Side-chain recognition between a nanobody and the toxin YoeB

The target was toxin YoeB from Candidatus Daviesbacteria, possibly a single domain of it: MNLDPLRPKTVKYLQNHNLTTKFEKQVELLLRDFRHPGLHNELLEPKEFGVRSFRINRSYRALFIYDQDMDTIRIVKITKHYQ

The starting binder was a nanobody, numbered here sequentially along its chain: QVQLVESGGGLVQPGRSLRLSCAASGYTVGDGHTAWYRQAPGKQRELVASITRFGTINYADSVKGRFTISRDNGKNTVYLQMNSLKPEDTAVYYCNVGYGVYWGQGTQVTVSS

Predicted structure:
Amino acid sequence: MNLDPLRPKTVKYLQNHNLTTKFEKQVELLLRDFRHPGLHNELLEPKEFGVRSFRINRSYRALFIYDQDMDTIRIVKITKHYQ
Amino acid sequence: QVQLVESGGGLVQPGRSLRLSCAASGYTVGDGHTAWYRQAPGKQRELVASITRFGTINYADSVKGRFTISRDNGKNTVYLQMNSLKPEDTAVYYCNVGYGVYWGQGTQVTVSS
């Protein structure tokens, strides 16, 4: 399982919010253990679109898609987690 | 401040070997993800090899069995050993850390008879 390289907008967002180190650690967990409980990996509504999220830290999550045919993950965006 | 310095590129004949180095400062290669990408003129940048902090290694199918990624945590350096080079390996090779966060300036590899 591999990750597609982050898009420039995503890199800038992570840097601007000081998330690069924690994001990297969480991605390593995801790629090693997709069901790791510390990820809080969730399939989002509407479920038919296949968009998932994982926790970066208390305040931020990454939205992603898993391509089963290519065995790759693509980060769609980083979002602030609301209540 | 993160800096990546690639070296070891050059012009070689087919069948020869090269060893690329990516020396990092401001980023600990043993604690992160490092990848080698390459880009030929007019083509998209493609993954060649990667290594995670846990030592998990991945290779593109086109280089599997010929290229070997490794790292020396004491020198904070990642290597790409390229054996049995072919003209299709001709490209600029880039070191990347942090899943695309930081990139080196690249080193040219040219395989030509």

Every structure and binding effect described here is a computed prediction, not a measurement.

The first step changed the binder's R53→D, in CDR2, and was predicted to be deleterious relative to the starting design, which served as the reference. The arginine had rested against the target's E28, whereas the aspartate variant could not be placed on the target with confidence. Putting a carboxylate beside a glutamate probably introduced repulsion. The change was discarded.

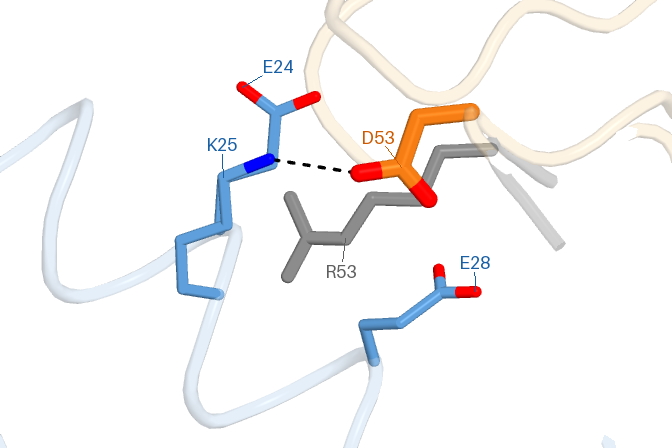
R53→D is shown near target E24, K25 and E28, with the old side chain gray, the new one orange and target residues blue. These views use one predicted model apiece and draw its polar contacts as dashes; a bond that most other predictions lack is treated as absent in the text.

At the neighbouring binder position, F54→Y was predicted to be neutral. Both rings lay against the target's E28 and R32, and the added hydroxyl found no hydrogen-bond partner there. The reference kept its phenylalanine.

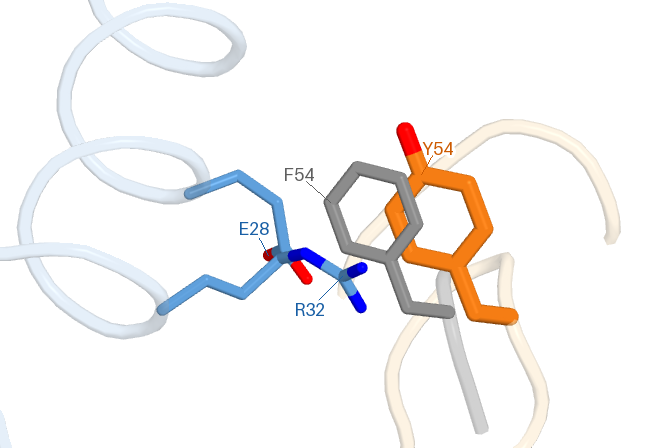
F54→Y is shown with target E28 and R32.

The third step combined Y27→H in CDR1, R53→K in CDR2 and G98→L in CDR3, and the set was predicted to be neutral. The binder's Y27 had leaned on the target's E24 and hydrogen-bonded to it, but histidine held no lasting contact. Lysine met E28 much as arginine had, and leucine settled against E24, which glycine had only grazed. A loss and a gain may have cancelled, though the individual effects could not be separated. None of the changes was kept.

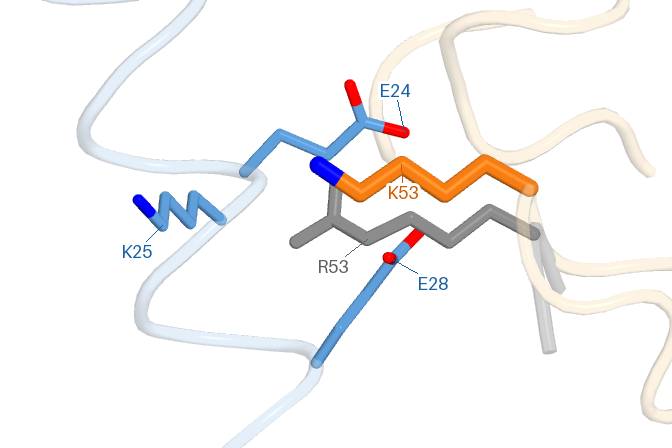
R53→K is shown with target E24, K25 and E28.

Next came Y99→D in CDR3, which was predicted to be deleterious. The binder's tyrosine had lain among the target's L3, E24, V27, E28 and L31, with a hydrogen bond to E28 and a backbone-to-backbone bond to L6. With aspartate, no reliable binding arrangement emerged. A short acid would be expected to cover those hydrophobic residues poorly and to repel the two glutamates. Tyrosine stayed.

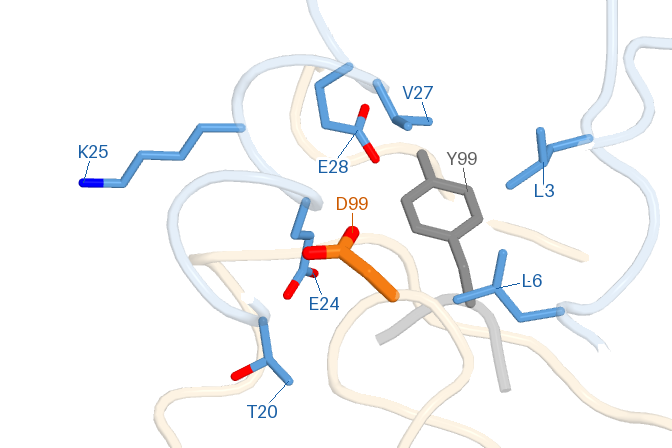
Y99→D, with the variant laid onto the earlier design's pose, is shown with target L3, L6, T20, E24, K25, V27 and E28.

Taken together, G32→L and H33→Y in CDR1 and F54→L in CDR2 were predicted to be deleterious. In the reference, the binder's G32 had just brushed the target's E24, H33 had formed a backbone hydrogen bond with that residue, and F54 had covered E28 and R32. The variant's position on the target was uncertain, so its contacts could not show which change was responsible. The whole set was dropped.

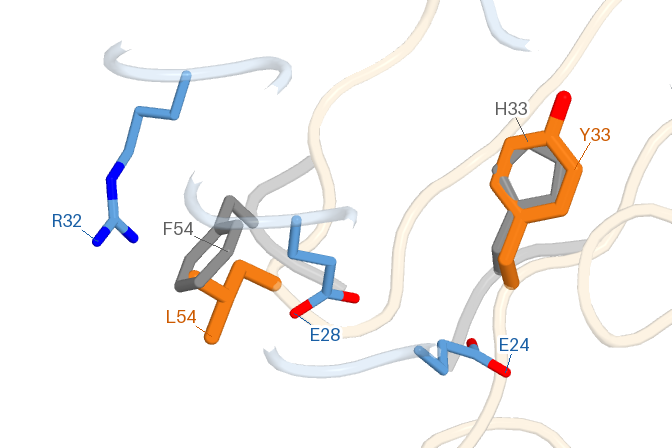
F54→L and H33→Y are shown with target E24, E28 and R32.

The sixth step, N58→D in CDR2, was predicted to be neutral. The binder's asparagine had hydrogen-bonded to the target's N2, while aspartate, which has no side-chain amide to act as a donor, made only marginal contact. That bond near the end of the target chain apparently mattered little. The reference was unchanged.

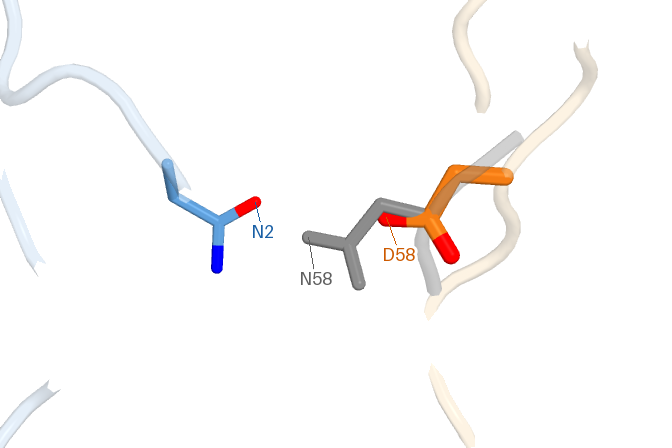
N58→D is shown with target N2.

The change R53→S was predicted to be strongly beneficial. Where the binder's arginine had simply rested against the target's E28, serine engaged it through both a backbone and a side-chain hydrogen bond, and the adjacent F54 also reached the target's L31. A small, uncharged hydroxyl plausibly let CDR2 sit closer to the helix. Since arginine and lysine had formed no salt bridge there, a well-placed donor seemed to count for more than an opposite charge. This variant became the reference.

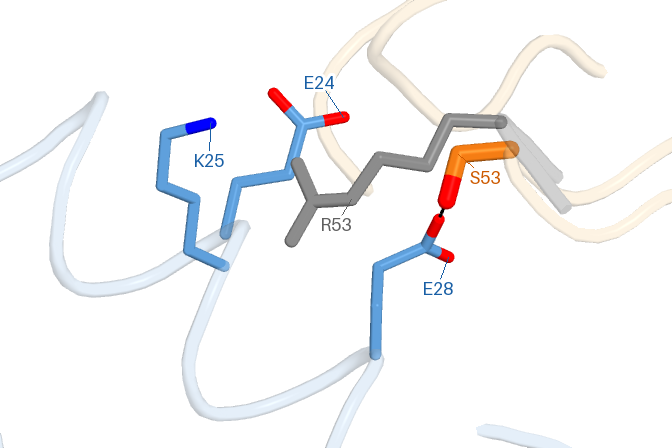
R53→S is shown with target E24, K25 and E28.

On that background, G98→A in CDR3 was predicted to be beneficial. Glycine had been in only faint contact with the target's L6 and E24, whereas alanine made a backbone hydrogen bond to E24. Further along the binder's loop, V101 gained contact with the target's Q15, and Y102 with T20. Alanine restricts backbone motion, so it may have steadied CDR3 in a shape that suited the surface. The new reference carried both S53 and A98.

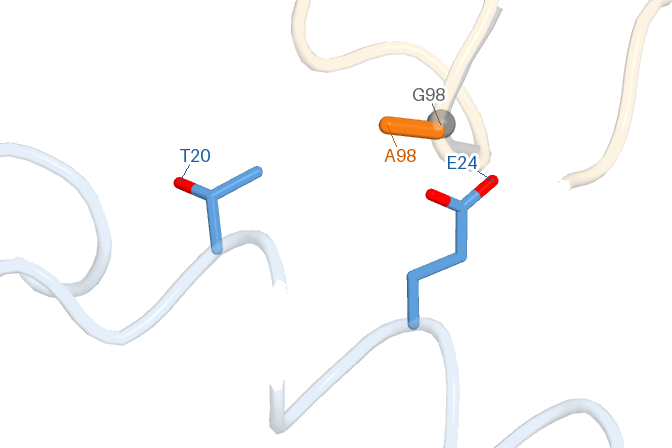
G98→A is shown with target T20 and E24.

In the ninth step, G32→K in CDR1 was predicted to be deleterious. The binder's glycine had hardly reached the target's E24 and E28. Lysine lay against E24 and formed a salt bridge with it, and the binder's W103 picked up the target's P5. However, the binder's Y27 lost both its hydrogen bond and its close fit with E24, and V101 lost the target's Q15. The salt bridge appeared to displace existing interactions without repaying them, and glycine was retained.

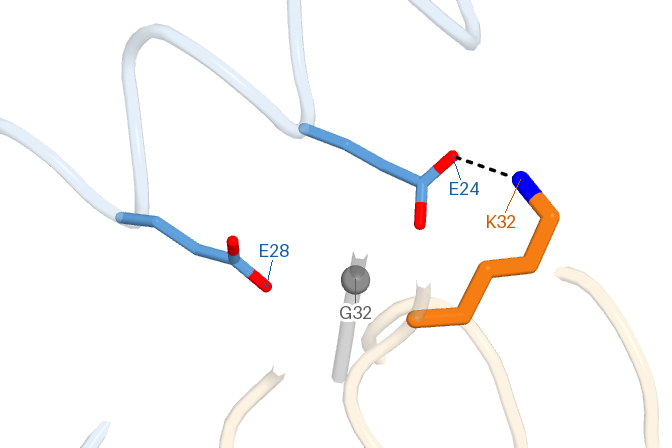
G32→K is shown with target E24 and E28.

Lengthening a CDR3 side chain with V101→I was predicted to be strongly deleterious. Isoleucine kept valine's contacts with the target's V11, Q15 and T20 and added L6, while the binder's Y102 came away from T20. The extra carbon may have shifted the loop in this setting, but the contacts did not account for so large an effect. The reference kept valine.

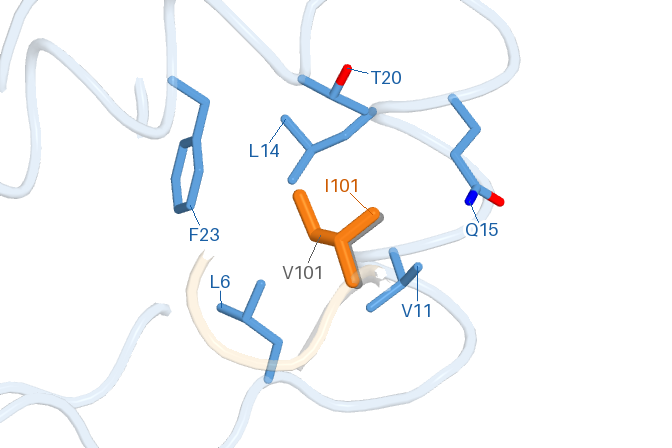
V101→I is shown with target L6, V11, L14, Q15, T20 and F23.

The eleventh step, Y99→P, was predicted to be strongly deleterious. The binder's tyrosine had still spanned the target's L3, E24, V27, E28 and L31 and hydrogen-bonded to E28, and without it the modelled complex became unreliable. Proline offers neither the reach nor the hydroxyl, and its constrained backbone may also have distorted CDR3. It was not adopted.

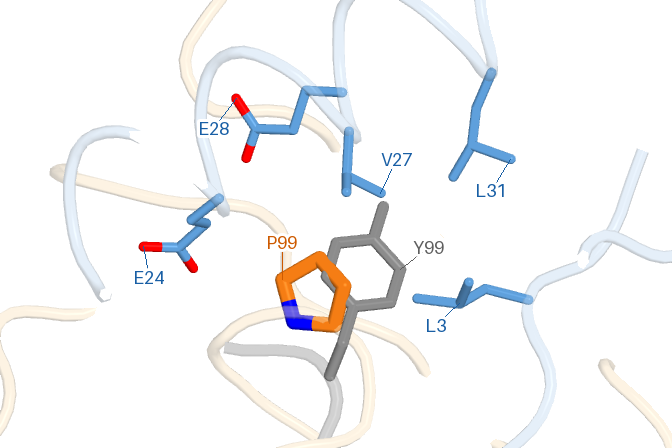
Y99→P is shown with target L3, E24, V27, E28 and L31.

Back in CDR2, T52→R was predicted to be deleterious. Threonine had by then only a glancing contact with the target's E28. Arginine reached further, hydrogen-bonding to the backbone of the target's M1 and to N2 and lying along L31. These added contacts did not explain the outcome, although fixing a flexible side chain against a mobile chain end can cost more than it returns. Threonine remained.

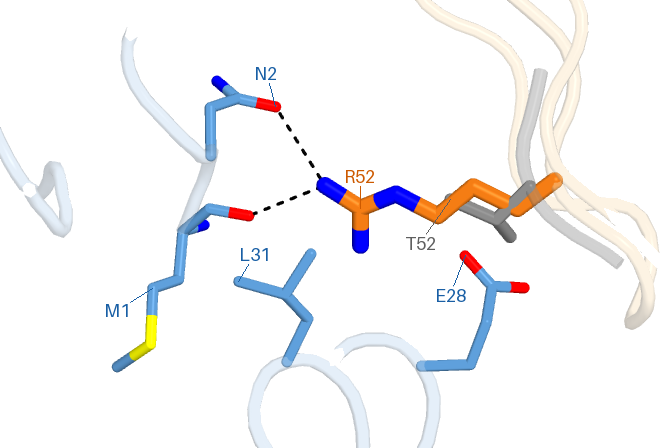
T52→R is shown with target M1, N2, E28 and L31.

An acidic replacement in the same loop, F54→E, was predicted to be neutral. The binder's phenylalanine had covered the target's E28, L31 and R32. Glutamate instead formed a salt bridge with R32 while sitting close to the like charge of E28, so attraction and repulsion may have roughly balanced. Elsewhere, the binder's A98 closed against the target's E24, while framework residue Y37 lost the target's P5 and V101 lost V11. The reference stood.

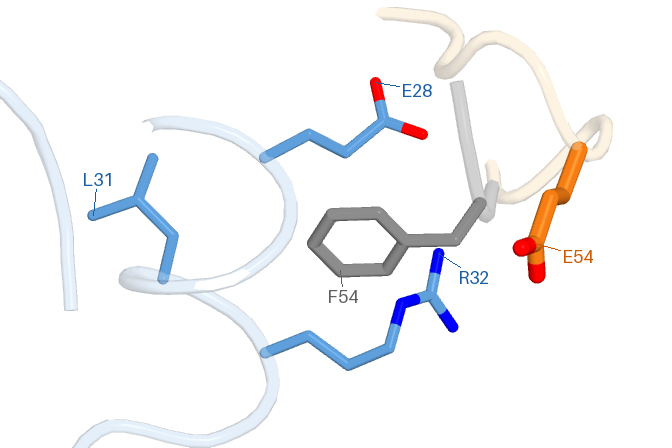
F54→E is shown with target E28, L31 and R32.

The fourteenth step made the aromatic exchange Y99→W, which was predicted to be deleterious. Tryptophan occupied the same patch of target residues, L3, E24, V27, E28 and L31, and formed a backbone-to-backbone hydrogen bond with L6, but it lacked tyrosine's hydrogen bond to E28. A large ring thus seemed enough to hold the binding arrangement, while tyrosine's shape and hydroxyl suited the site better. Tyrosine was kept.

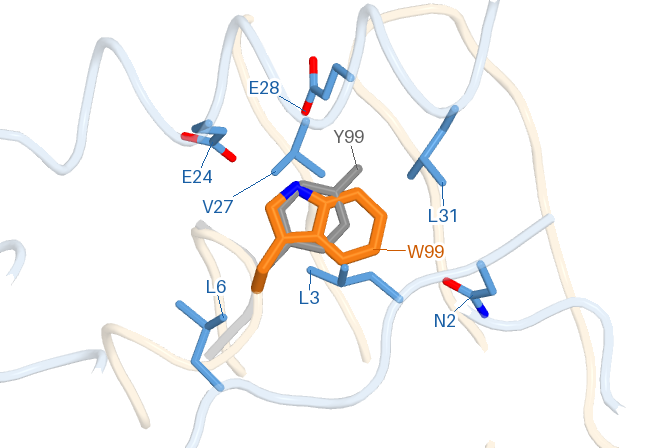
Y99→W is shown with target N2, L3, L6, E24, V27, E28 and L31.

The combination of F54→L in CDR2 with G100→Q and V101→I in CDR3 was predicted to be beneficial. The binder's G100 had scarcely met the target's V11, whereas glutamine hydrogen-bonded to the backbone of the target's L3, D4 and L6 and nestled against P5 and L6. A side-chain amide can both donate and accept hydrogen bonds, which suits the exposed backbone of a loop. Isoleucine kept the target's V11 and T20 and exchanged Q15 for the hydrophobic F23. Leucine retained only R32 among phenylalanine's partners. The binder's A98 also came against the target's E24, and Y37 left P5.

Because V101→I alone had been predicted to be strongly deleterious, its effect evidently depended on the accompanying changes. Glutamine's new bonds offered a plausible source of the gain, but no variant isolated them. All three changes passed into the reference.

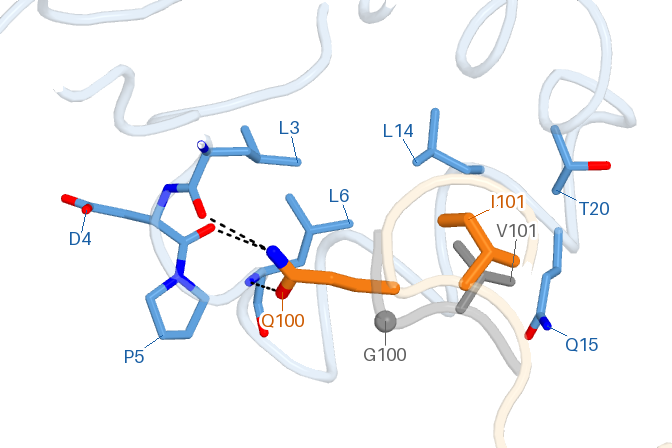
V101→I and G100→Q are shown with target L3, D4, P5, L6, L14, Q15 and T20.

Against this reference, Y99→E was predicted to be strongly deleterious. Tyrosine had preserved its broad contact with the target's L3, E24, V27, E28 and L31 and its hydrogen bond to E28, while the glutamate variant had no dependable placement. As with aspartate, the likely causes were the missing ring and a negative charge close to the target's glutamates. The change was set aside.

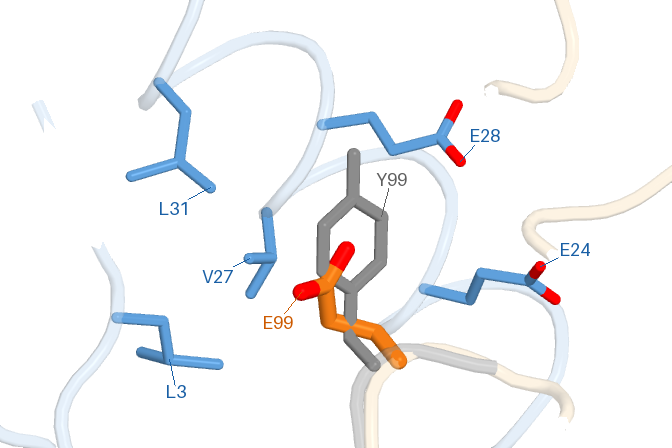
Y99→E is shown with target L3, E24, V27, E28 and L31.

The seventeenth step, Y102→R in CDR3, was predicted to be strongly deleterious. The binder's tyrosine had hydrogen-bonded to the target's T20, whereas arginine lost that bond and only skimmed Q15. The rigid ring may have positioned its hydroxyl, and supported the loop, in a way that a flexible charged chain could not. The reference kept tyrosine.

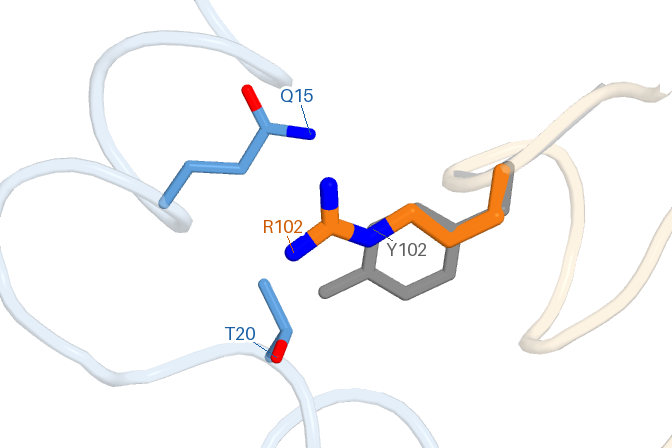
Y102→R is shown with target Q15 and T20.

The best design overall was the one from the fifteenth step, carrying R53→S, F54→L, G98→A, G100→Q and V101→I. Its interface was modelled with confidence, and together the changes were predicted to be strongly beneficial relative to the start.

Its sequence was: QVQLVESGGGLVQPGRSLRLSCAASGYTVGDGHTAWYRQAPGKQRELVASITSLGTINYADSVKGRFTISRDNGKNTVYLQMNSLKPEDTAVYYCNVAYQIYWGQGTQVTVSS

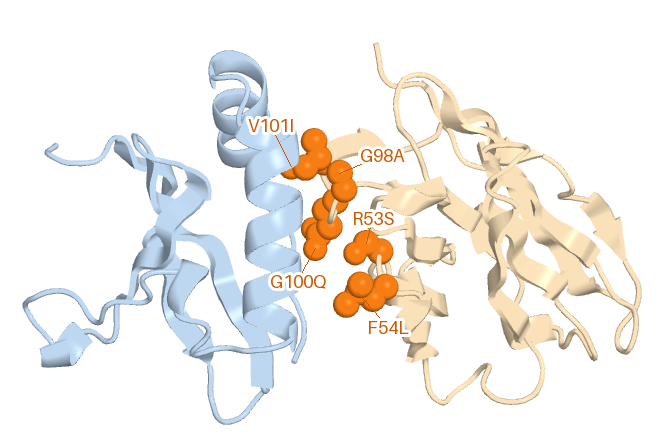
The whole final complex is shown with the target pale blue, the binder pale orange and the side chains that differ from the start as orange spheres.

For this target, the predictions favored an interface centred on the binder's Y99, with its ring against the target's L3, V27 and L31 and a hydrogen bond to E28. They favored uncharged hydrogen-bonding partners for the target's acidic helix face: a small serine at binder position 53 for E28, and Y27 and the H33 backbone bond for E24. In CDR3 they preferred alanine to glycine at 98 and tyrosine at 102 for the target's T20. Glutamine at 100, bonded to the target's N-terminal loop, and isoleucine at 101, against V11 and F23, were supported only as a set with leucine at 54. Binder position 54 otherwise tolerated aromatic or acidic side chains, and 58 accepted either asparagine or aspartate.

The predictions disfavored every replacement tried for Y99, an acid at binder position 53, isoleucine at 101 on its own, and long basic side chains at 32, 52 and 102. A new salt bridge or extra contact did not by itself improve predicted binding, and was best judged together with what the rest of the binder gained or lost.